# Designing an antibody against a DUF2922 protein

The target is a DUF2922 domain-containing protein from Thermoanaerobacteraceae: MAVQLQMNFKNKLGSNFRINVDNALETLTDDQVKTAMETIISKNIFDTSGGELVEAVSASLVSTTEKEFAVK

The starting antibody, numbered sequentially along each chain: VH: EVQLLESGGGLVQPGGSLRLSCAASGFTFDNFEMNWVRQAPGKGLEWVSSINELNGKTYYADSVKGRFTISRDNSKNTLYLQMNSLRAEDTAVYYCAGEHLFDQPPVWGQGTTVTVSS VL: DIQMTQSPSSLSASVGDRVTITCRSSQRISKFLNWYQQKPGKAPKLLIFVSSKLASGVPSRFRGSGSETDFTLTISGLQPEDSATYYCQQNYRVAWTFGGGTKVEIK

Modelled complex:
């Protein structure tokens, strides 16, 4: 099962910016995610059209399941 | 077991070129920001270059910018450092080091020696 | 440029002693500071990460503390194998910087 971490930030102009991490561990804790988001901000890794990332807004783990139907 | 193994060091004349490799095993290489750090004989540790795992952006110390190129091949679990226009002051042990985004300890290799001398 | 000022540059102590090494950054770096031990001819070995978290396999006599600009590595009950050079390192910014090192010698 593929699990994706979706991290939402606010940039300098106030627009939302999302960063996704594929194959995230389902065992991530709040502290690990918070620290990671702080690291992304502090390292200033992303240049967005609205400037640098300045605020961590929210994060979620998202999993997708498929049910295959027999249509033949 | 998590391992990083550098190779490609050697003796080279000033103005020459070398390509360092760092082979990773025992972890998901794609999820690590990779770094090169060097240590000149009898000196401290100096960061050289980084490549970010999220967006592939590269960064260089001023002392090497324009001469060194960091790259990675995730399909081969390998980090590279192309070193051109080498100078005597580039003589050092070169380490690769990896950082995971989610509060995990960094991983270090054992180093490969580069000597730039006439 | 984040400068890391480490002190003392060297110290000599006896087995069983408590030693303290300090590291000061030129700007606030939250808790994004690591401590390394390096023995001659060997790669650096991680001791402490995120200011105070002990790396796997590191003896509990090693303790890190501090935040923002002032950080401390403490070795309680110094052992002969602790003879090494110790470095602090910030990873708050992409461009890592290291302290100048502290050489610890056993009397």
């Amino acid at each position: 099962m593929a699990v994706q971490l979706q991290m939402n930030f606010k940039n300098k102009l106030g627009s939302n910016f999302r960063i996704n991490v594929d194959n995230a561990l389902e065992t991530l804790t709040d502290d690990q995610v918070k620290t990671a988001m702080e690291t992304i901000i502090s390292k200033n890794i992303f240049d967005t059209s609205g400037g640098e990332l300045v605020e961590a807004v929210s994060a979620s783990l998202v999993s997708t399941t498929e049910k295959e139907f027999a249509v033949k | 077991e998590v391992q990083l193994l550098e190779s490609g060091g050697g003796l080279v004349q000033p103005g020459g070129s070398l390509r360092l490799s760092c082979a990773a095993s025992g972890f998901t290489f794609d999820n690590f920001e990779m770094n090169w750090v060097r240590q000149a004989p009898g000196k401290g540790l100096e960061w050289v270059s980084s490549i970010n795992e999220l967006n592939g952006k590269t960064y260089y110390a001023d002392s090497v910018k324009g001469r060194f190129t960091i790259s990675r091949d995730n399909s081969k679990n390998t980090l590279y450092l192309q070193m051109n226009s080498l100078r005597a002051e580039d003589t050092a042990v070169y380490y690769c080091a990896g950082e995971h985004l989610f509060d995990q300890p960094p991983v270090w290799g054992q180093g490969t020696t580069v000597t730039v001398s006439s | 440029d984040i400068q890391m000022t480490q002190s003392p540059s060297s110290l000599s102590a006896s087995v069983g002693d408590r030693v303290t090494i300090t590291c000061r950054s030129s700007q606030r770096i939250s808790k994004f500071l690591n401590w390394y031990q390096q023995k001659p001819g060997k790669a650096p070995k991680l001791l402490i990460f995120v200011s105070s978290k002990l790396a796997s396999g590191v003896p509990s006599r090693f303790r890190g503390s501090g935040s923002e600009t002032d950080f401390t590595l403490t070795i309680s009950g110094l052992q002969p194998e602790d003879s090494a050079t110790y470095y602090c390192q910030q990873n708050y910014r992409v461009a890592w910087t290291f302290g100048g090192g502290t050489k610890v010698e056993i009397k």

Every structure and binding effect here is a model's prediction, not a measurement.

## 1. VL Arg93

Problem: In CDR-L3, VL Arg93 hydrogen-bonds to the backbone of target Ser42. What does the swap Arg93 to Gly do?

Solution: Predicted binding is about level, so the starting design remains the parent. Glycine only grazes target Ser42 and Lys43, suggesting the bond is dispensable.

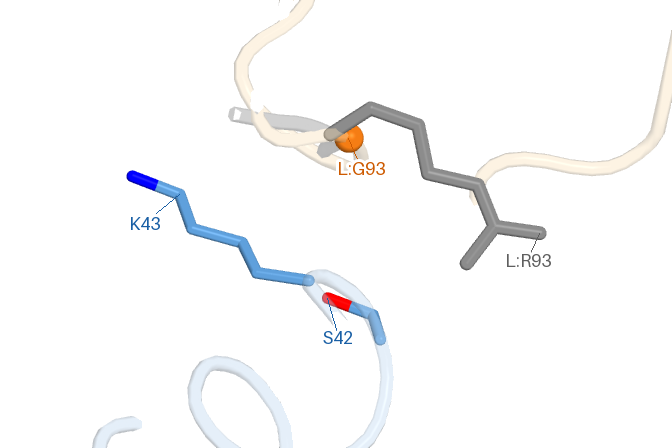
VL Arg93 to Gly beside Ser42 and Lys43, with the old side chain gray, the new residue orange and the target blue. The close-ups each come from a single predicted structure, whose polar contacts are dashed; the text follows the consensus of the predictions, so the two can differ.

## 2. VH Phe102

Problem: VH Phe102, in CDR-H3, rests against target Leu5, Val21, Leu28 and Ala36. How does Phe102 to Leu fare?

Solution: The model sees little difference, and the parent stays. Leucine keeps Leu5 and Leu28, so this hydrophobic patch apparently needs no aromatic ring.

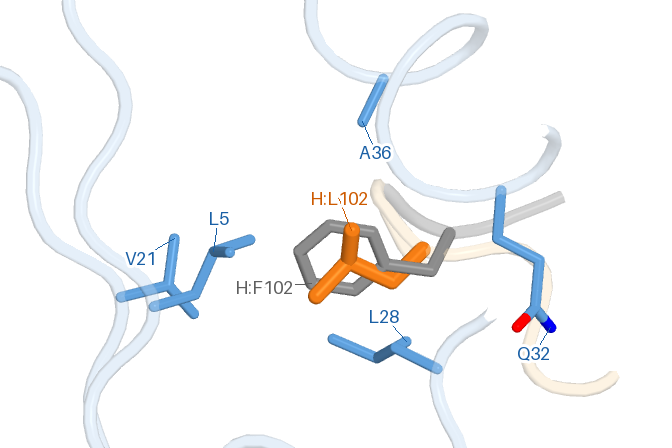
VH Phe102 to Leu with target Leu5, Val21, Leu28 and Ala36.

## 3. VH Leu101

Problem: Neighbouring VH Leu101 touches Ala36 and Ile40 on the target's helix. What follows from Leu101 to Trp?

Solution: A predicted loss, so leucine stays. The model cannot place the complex reliably; perhaps the rigid double ring fits poorly here.

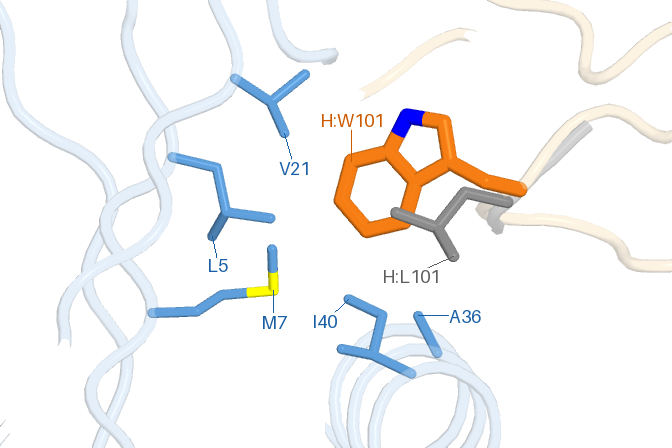
VH Leu101 to Trp near target Ala36 and Ile40.

## 4. VH Asn55

Problem: In CDR-H2, VH Asn55 hydrogen-bonds to the target's Ile45 backbone and contacts Phe46. What about Asn55 to Trp?

Solution: This design is predicted to bind worse and is dropped. Its pose is uncertain, but tryptophan plausibly disrupts a bond suited to a small polar residue.

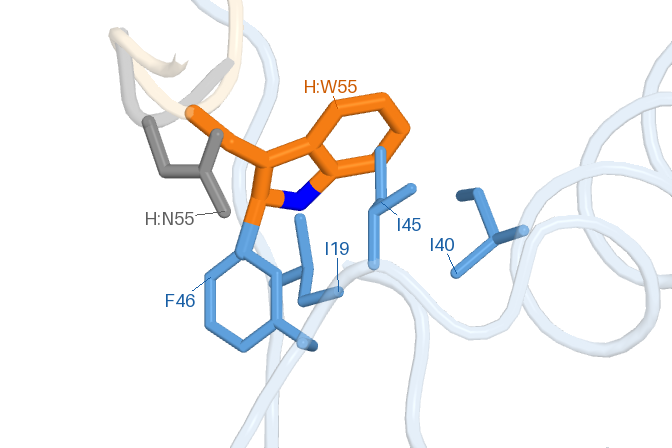
VH Asn55 to Trp near target Ile45 and Phe46.

## 5. VH Tyr59

Problem: VH Tyr59, also in CDR-H2, brushes target Ile45. What is the effect of Tyr59 to Ala?

Solution: The prediction hardly moves, and the parent stands. Alanine makes no lasting contact, while VH Lys57 now leans on Ile45. The ring seems to contribute little.

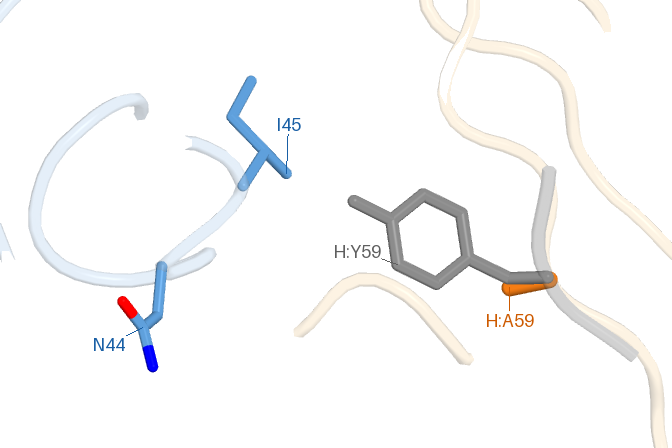
VH Tyr59 to Ala near target Asn44 and Ile45.

## 6. VH Glu99, VL Tyr92 and Arg93

Problem: VH Glu99 forms a salt bridge with target Lys43, while VL Tyr92 and Arg93 hydrogen-bond to target Ser42. What happens with Glu99 to Gly, Tyr92 to Phe and Arg93 to Tyr?

Solution: A large predicted loss rules them out, and no dependable pose emerges. The missing salt bridge is a plausible cause, though no swap is tested alone.

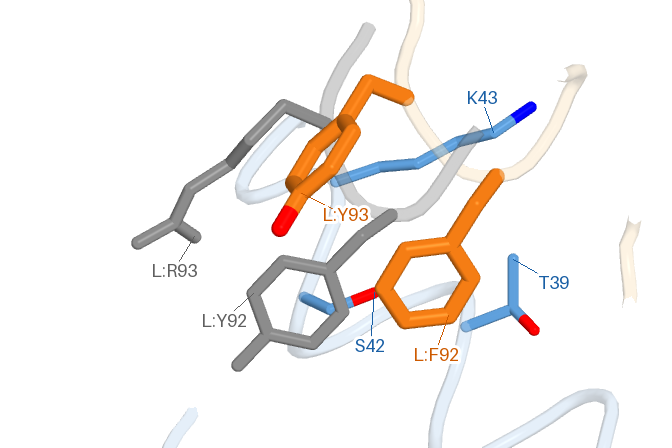
VL Tyr92 to Phe and Arg93 to Tyr near target Ser42 and Lys43.

## 7. VH Pro105

Problem: VH Pro105, in CDR-H3, has no stable target contact. How does Pro105 to Glu compare?

Solution: It is predicted to bind better and becomes the parent. Glutamate makes no stable contact either, but VH Phe102 gains a backbone hydrogen bond to target Gln32, and VL Lys31 pairs with target Glu38. VH Asp103 also no longer sits beside the like-charged target Asp31. Removing proline may let the loop settle differently.

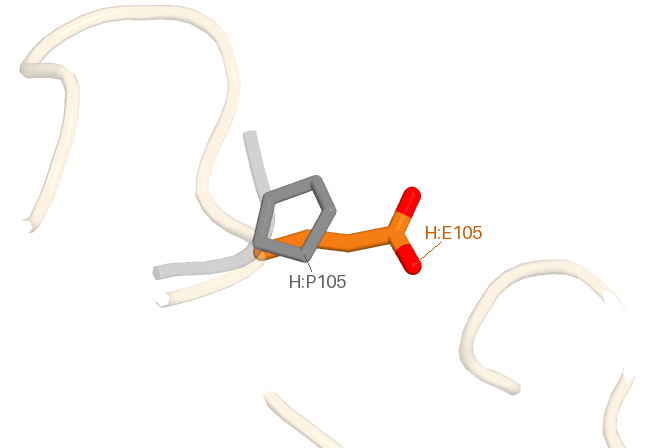
VH Pro105 to Glu, with no target residue close enough to draw.

## 8. VH Glu33, Asn52 and VL Lys31

Problem: VH Glu33 pairs with target Lys43, VH Asn52 touches target Ile45, and VL Lys31 pairs with target Glu38. What comes of Glu33 to Gln, Asn52 to Ala and Lys31 to Arg?

Solution: A predicted gain carries all three into the parent. Glutamine hydrogen-bonds to Lys43, which gains a salt bridge from VH Glu53, and alanine keeps Ile45. Arginine's branched tip holds Glu38 and also bonds to target Thr35. That may help, though the swaps share the credit.

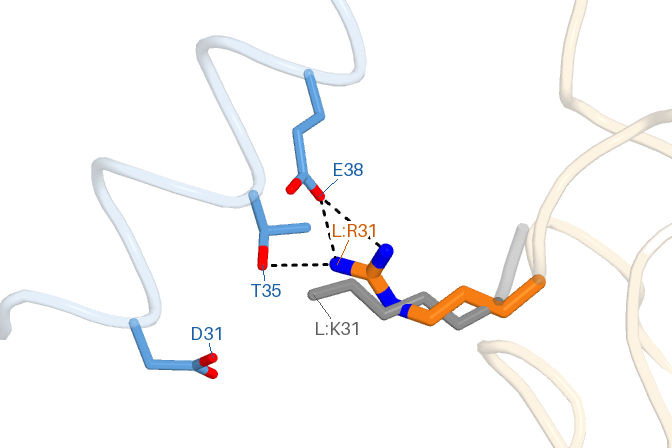
VL Lys31 to Arg with target Asp31, Thr35 and Glu38.

## 9. VH Asp103 and Pro106

Problem: Neither VH Asp103 nor Pro106, both in CDR-H3, steadily touches the target. What do Asp103 to Thr and Pro106 to Ile bring?

Solution: This design is more likely to bind, by the model, and becomes the parent. Threonine skims target Gln32, and isoleucine stays clear. VH Phe102 now presses on Gln32 and VL Phe32 on target Thr35, although VH Glu53 leaves target Lys43. The benefit may come indirectly, through loop shape or less negative charge near target Asp31.

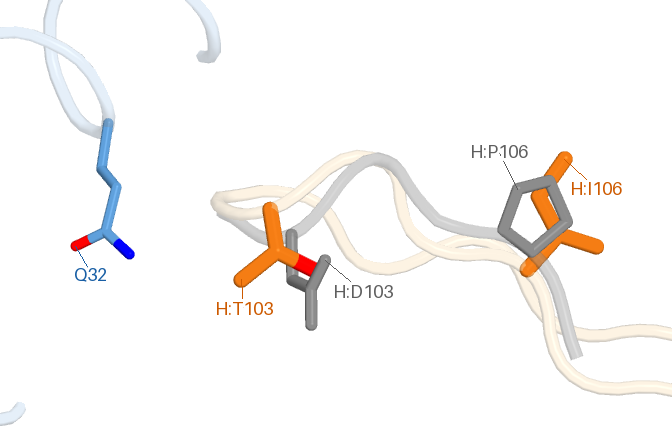
VH Asp103 to Thr and Pro106 to Ile with target Gln32.

## 10. VH Leu54, Leu101 and Phe102

Problem: VH Leu54 contacts target Ile19, Ile40 and Phe46, while VH Leu101 and Phe102 cover the adjoining hydrophobic patch. How do Leu54 to Ile, Leu101 to Gln and Phe102 to Leu fare?

Solution: The design is predicted to bind far worse and is discarded. Isoleucine keeps only Phe46, and glutamine trades target Ala36 and Ile40 for Val21. Leucine at 102, tolerated earlier, still reaches the patch, so uncovering Ile40 is a likelier cause.

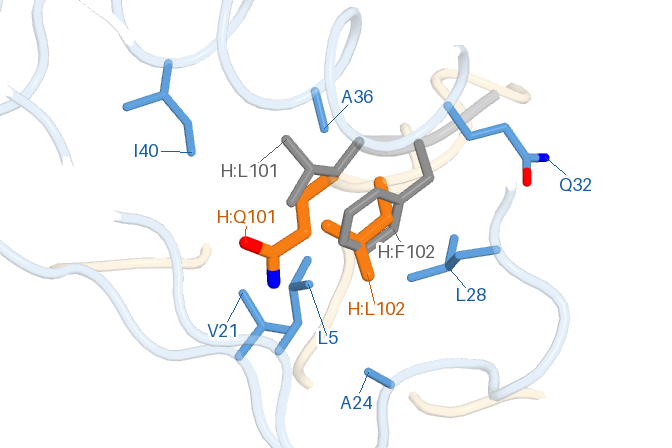
VH Leu101 to Gln and Phe102 to Leu with target Leu5, Val21, Leu28, Ala36 and Ile40.

## 11. VL Arg31

Problem: In CDR-L1, VL Arg31 bonds to target Thr35 and Glu38. What does Arg31 to Thr do?

Solution: Binding becomes less likely, by the model, so arginine stays. Threonine loses both partners, and VL Phe32 leaves Thr35. Reach and positive charge appear to matter here.

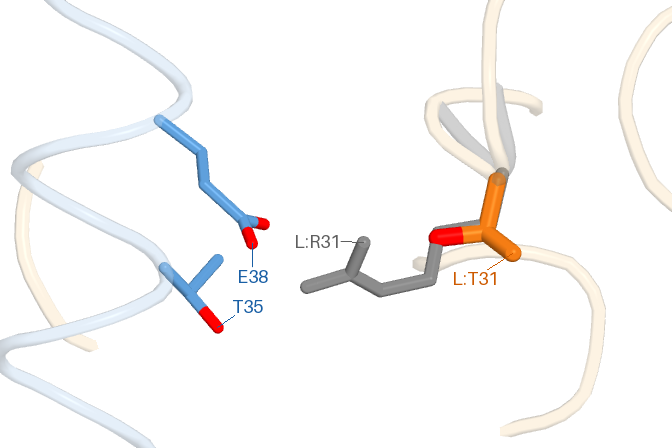
VL Arg31 to Thr with target Thr35 and Glu38.

## 12. VH Leu54, VL Phe32 and Val94

Problem: VH Leu54 lies on target Ile19, Ile40 and Phe46, VL Phe32 on target Thr35, and VL Val94 on target Lys43. What about Leu54 to Asp, Phe32 to Trp and Val94 to Thr?

Solution: The predicted loss is large, and the parent holds. Tryptophan adds target Thr39, but threonine only grazes Lys43, aspartate keeps just Phe46, and VH Ala52 and Asn55 lose their hold on target Ile45. A charge on this hydrophobic surface may be partly responsible.

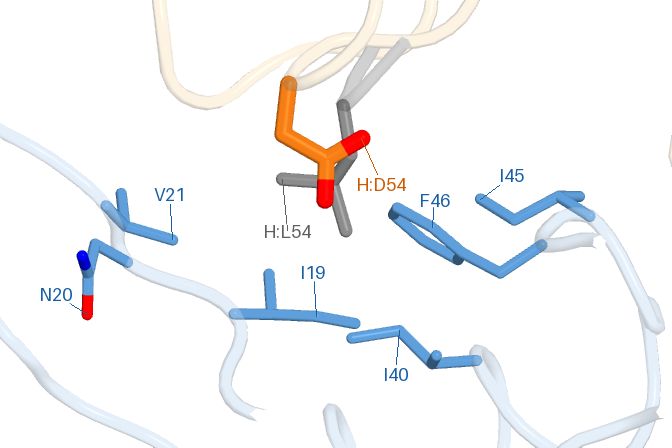
VH Leu54 to Asp near target Ile19, Ile40 and Phe46.

## 13. VH Leu54 and Phe102

Problem: VH Leu54 and Phe102 touch mostly nonpolar target residues, including Ile40 and Leu5 respectively. What follows from Leu54 to Arg and Phe102 to Glu?

Solution: Predicted binding falls sharply, so neither is kept. Arginine bonds to the target's Asn20 backbone and glutamate to its Leu25 backbone, but Leu5, Ile19 and Ala36 lose their partners. The new bonds probably cannot repay the lost hydrophobic packing.

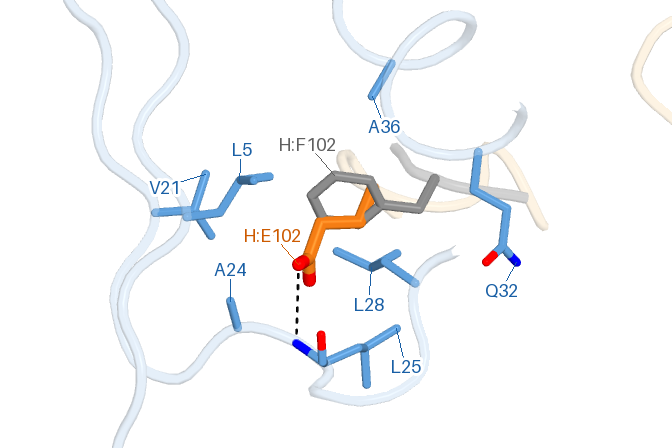
VH Phe102 to Glu with target Leu5, Val21, Leu25 and Leu28.

## 14. VL Phe32 and Asn91

Problem: VL Phe32 rests on target Thr35, and VL Asn91 brushes target Lys43. How do Phe32 to Pro and Asn91 to Asp compare?

Solution: They give a predicted loss and are dropped. Aspartate forms a salt bridge with Lys43, but VH Gln33 loses its bond there, proline loses Thr35, and packing on target Ile40 and Ile45 thins. One added bridge apparently does not compensate.

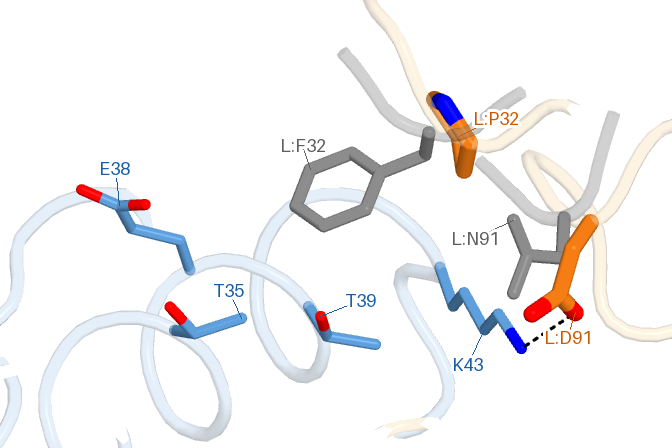
VL Phe32 to Pro and Asn91 to Asp with target Thr35 and Lys43.

## 15. VH Leu101, Phe102 and VL Phe32

Problem: VH Leu101 touches target Ala36 and Ile40, VH Phe102 the patch around target Leu5, and VL Phe32 target Thr35. What results from Leu101 to Phe, Phe102 to Tyr and Phe32 to Ile?

Solution: The design is much less likely to bind, by the model, and the parent remains. Phe101 adds target Met7 and Val21, but tyrosine shifts from Leu5 toward target Leu25, isoleucine moves to target Thr39, and VL Arg31 exchanges target Glu38 for Asp31. The combination may shift the whole fit.

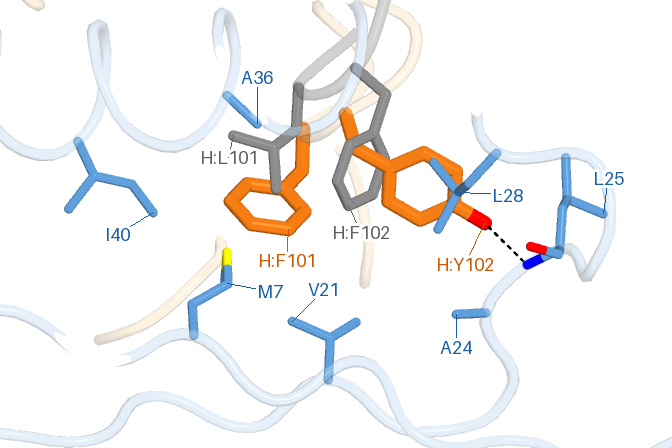
VH Leu101 to Phe and Phe102 to Tyr with target Met7, Val21, Leu25 and Ile40.

## 16. VH Ala52, Asn55 and Tyr59

Problem: VH Ala52, Asn55 and Tyr59 all border target Ile45. What do Ala52 to Ser, Asn55 to Ser and Tyr59 to Asp do?

Solution: Predicted binding is essentially unchanged, as is the parent. The serines preserve the packing and the bond to Ile45's backbone, while aspartate makes no lasting contact. Small polar residues seem sufficient here.

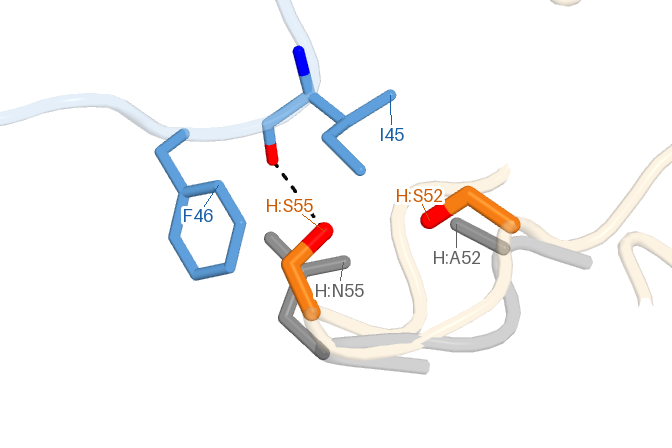
VH Ala52 to Ser and Asn55 to Ser with target Ile45 and Phe46.

## 17. VH Ala52, Leu54 and Leu101

Problem: VH Ala52 touches target Ile45, while VH Leu54 and Leu101 share target Ile40. How do Ala52 to Tyr, Leu54 to Phe and Leu101 to Arg fare?

Solution: The model predicts a near tie, leaving the parent in place. Arginine contacts only target Val21, but tyrosine bonds to target Lys43, and phenylalanine spans target Met7, Ile19, Ile40, Ile45 and Phe46. That broader cover may offset the loss of Leu101.

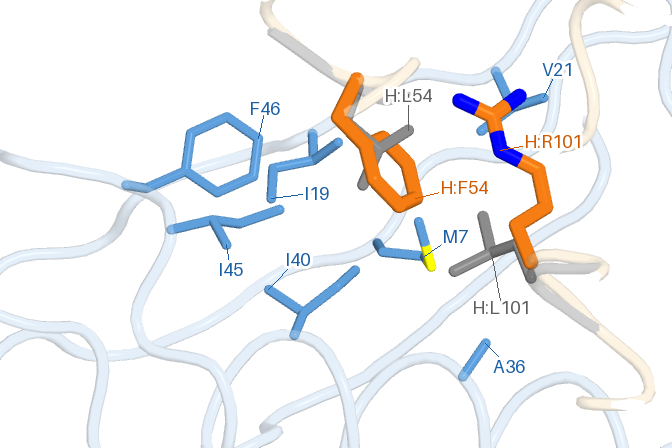
VH Ala52 to Tyr is combined with the swaps drawn here, VH Leu54 to Phe and Leu101 to Arg, near target Ile19, Val21, Ile40 and Phe46.

## What this target wants

Design 9 is the best overall and is predicted to bind far better than the start. It carries VH Gln33, Ala52, Thr103, Glu105 and Ile106, plus VL Arg31: VH: EVQLLESGGGLVQPGGSLRLSCAASGFTFDNFQMNWVRQAPGKGLEWVSSIAELNGKTYYADSVKGRFTISRDNSKNTLYLQMNSLRAEDTAVYYCAGEHLFTQEIVWGQGTTVTVSS VL: DIQMTQSPSSLSASVGDRVTITCRSSQRISRFLNWYQQKPGKAPKLLIFVSSKLASGVPSRFRGSGSETDFTLTISGLQPEDSATYYCQQNYRVAWTFGGGTKVEIK

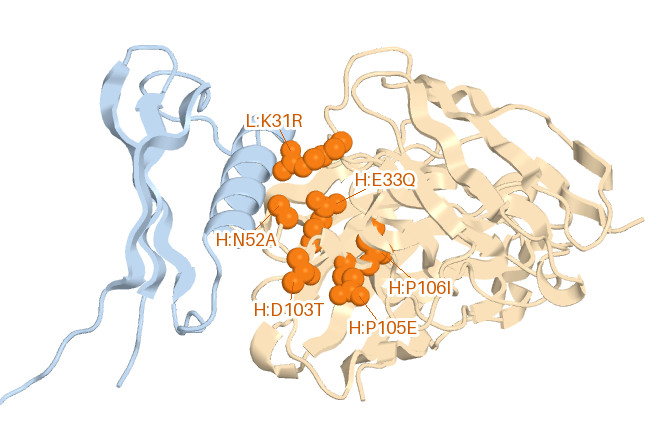
The final complex, with the target pale blue, the antibody pale orange and changed side chains as orange spheres.

The predictions favor hydrophobic cover where the target's helix meets its strands. That means leucine, or possibly phenylalanine, at VH 54 for target Ile19, Ile40 and Phe46; leucine at VH 101 for Ala36 and Ile40; and phenylalanine or leucine at VH 102 for Leu5 and Leu28.

Around this core, they favor VL Arg31 reaching target Thr35 and Glu38, with VL Phe32 alongside. The best design also keeps VH Glu99 and Gln33 on target Lys43, and a small polar residue at VH 55 bonding to the target's Ile45 backbone. Replacing the CDR-H3 prolines accompanies predicted gains without direct contact, while VH 59 and VL 93 look tolerant.

The predictions argue against tryptophan at VH 55 or 101, a short neutral residue at VL 31, and combinations that put charge at VH 54 or 102 in place of hydrophobic packing.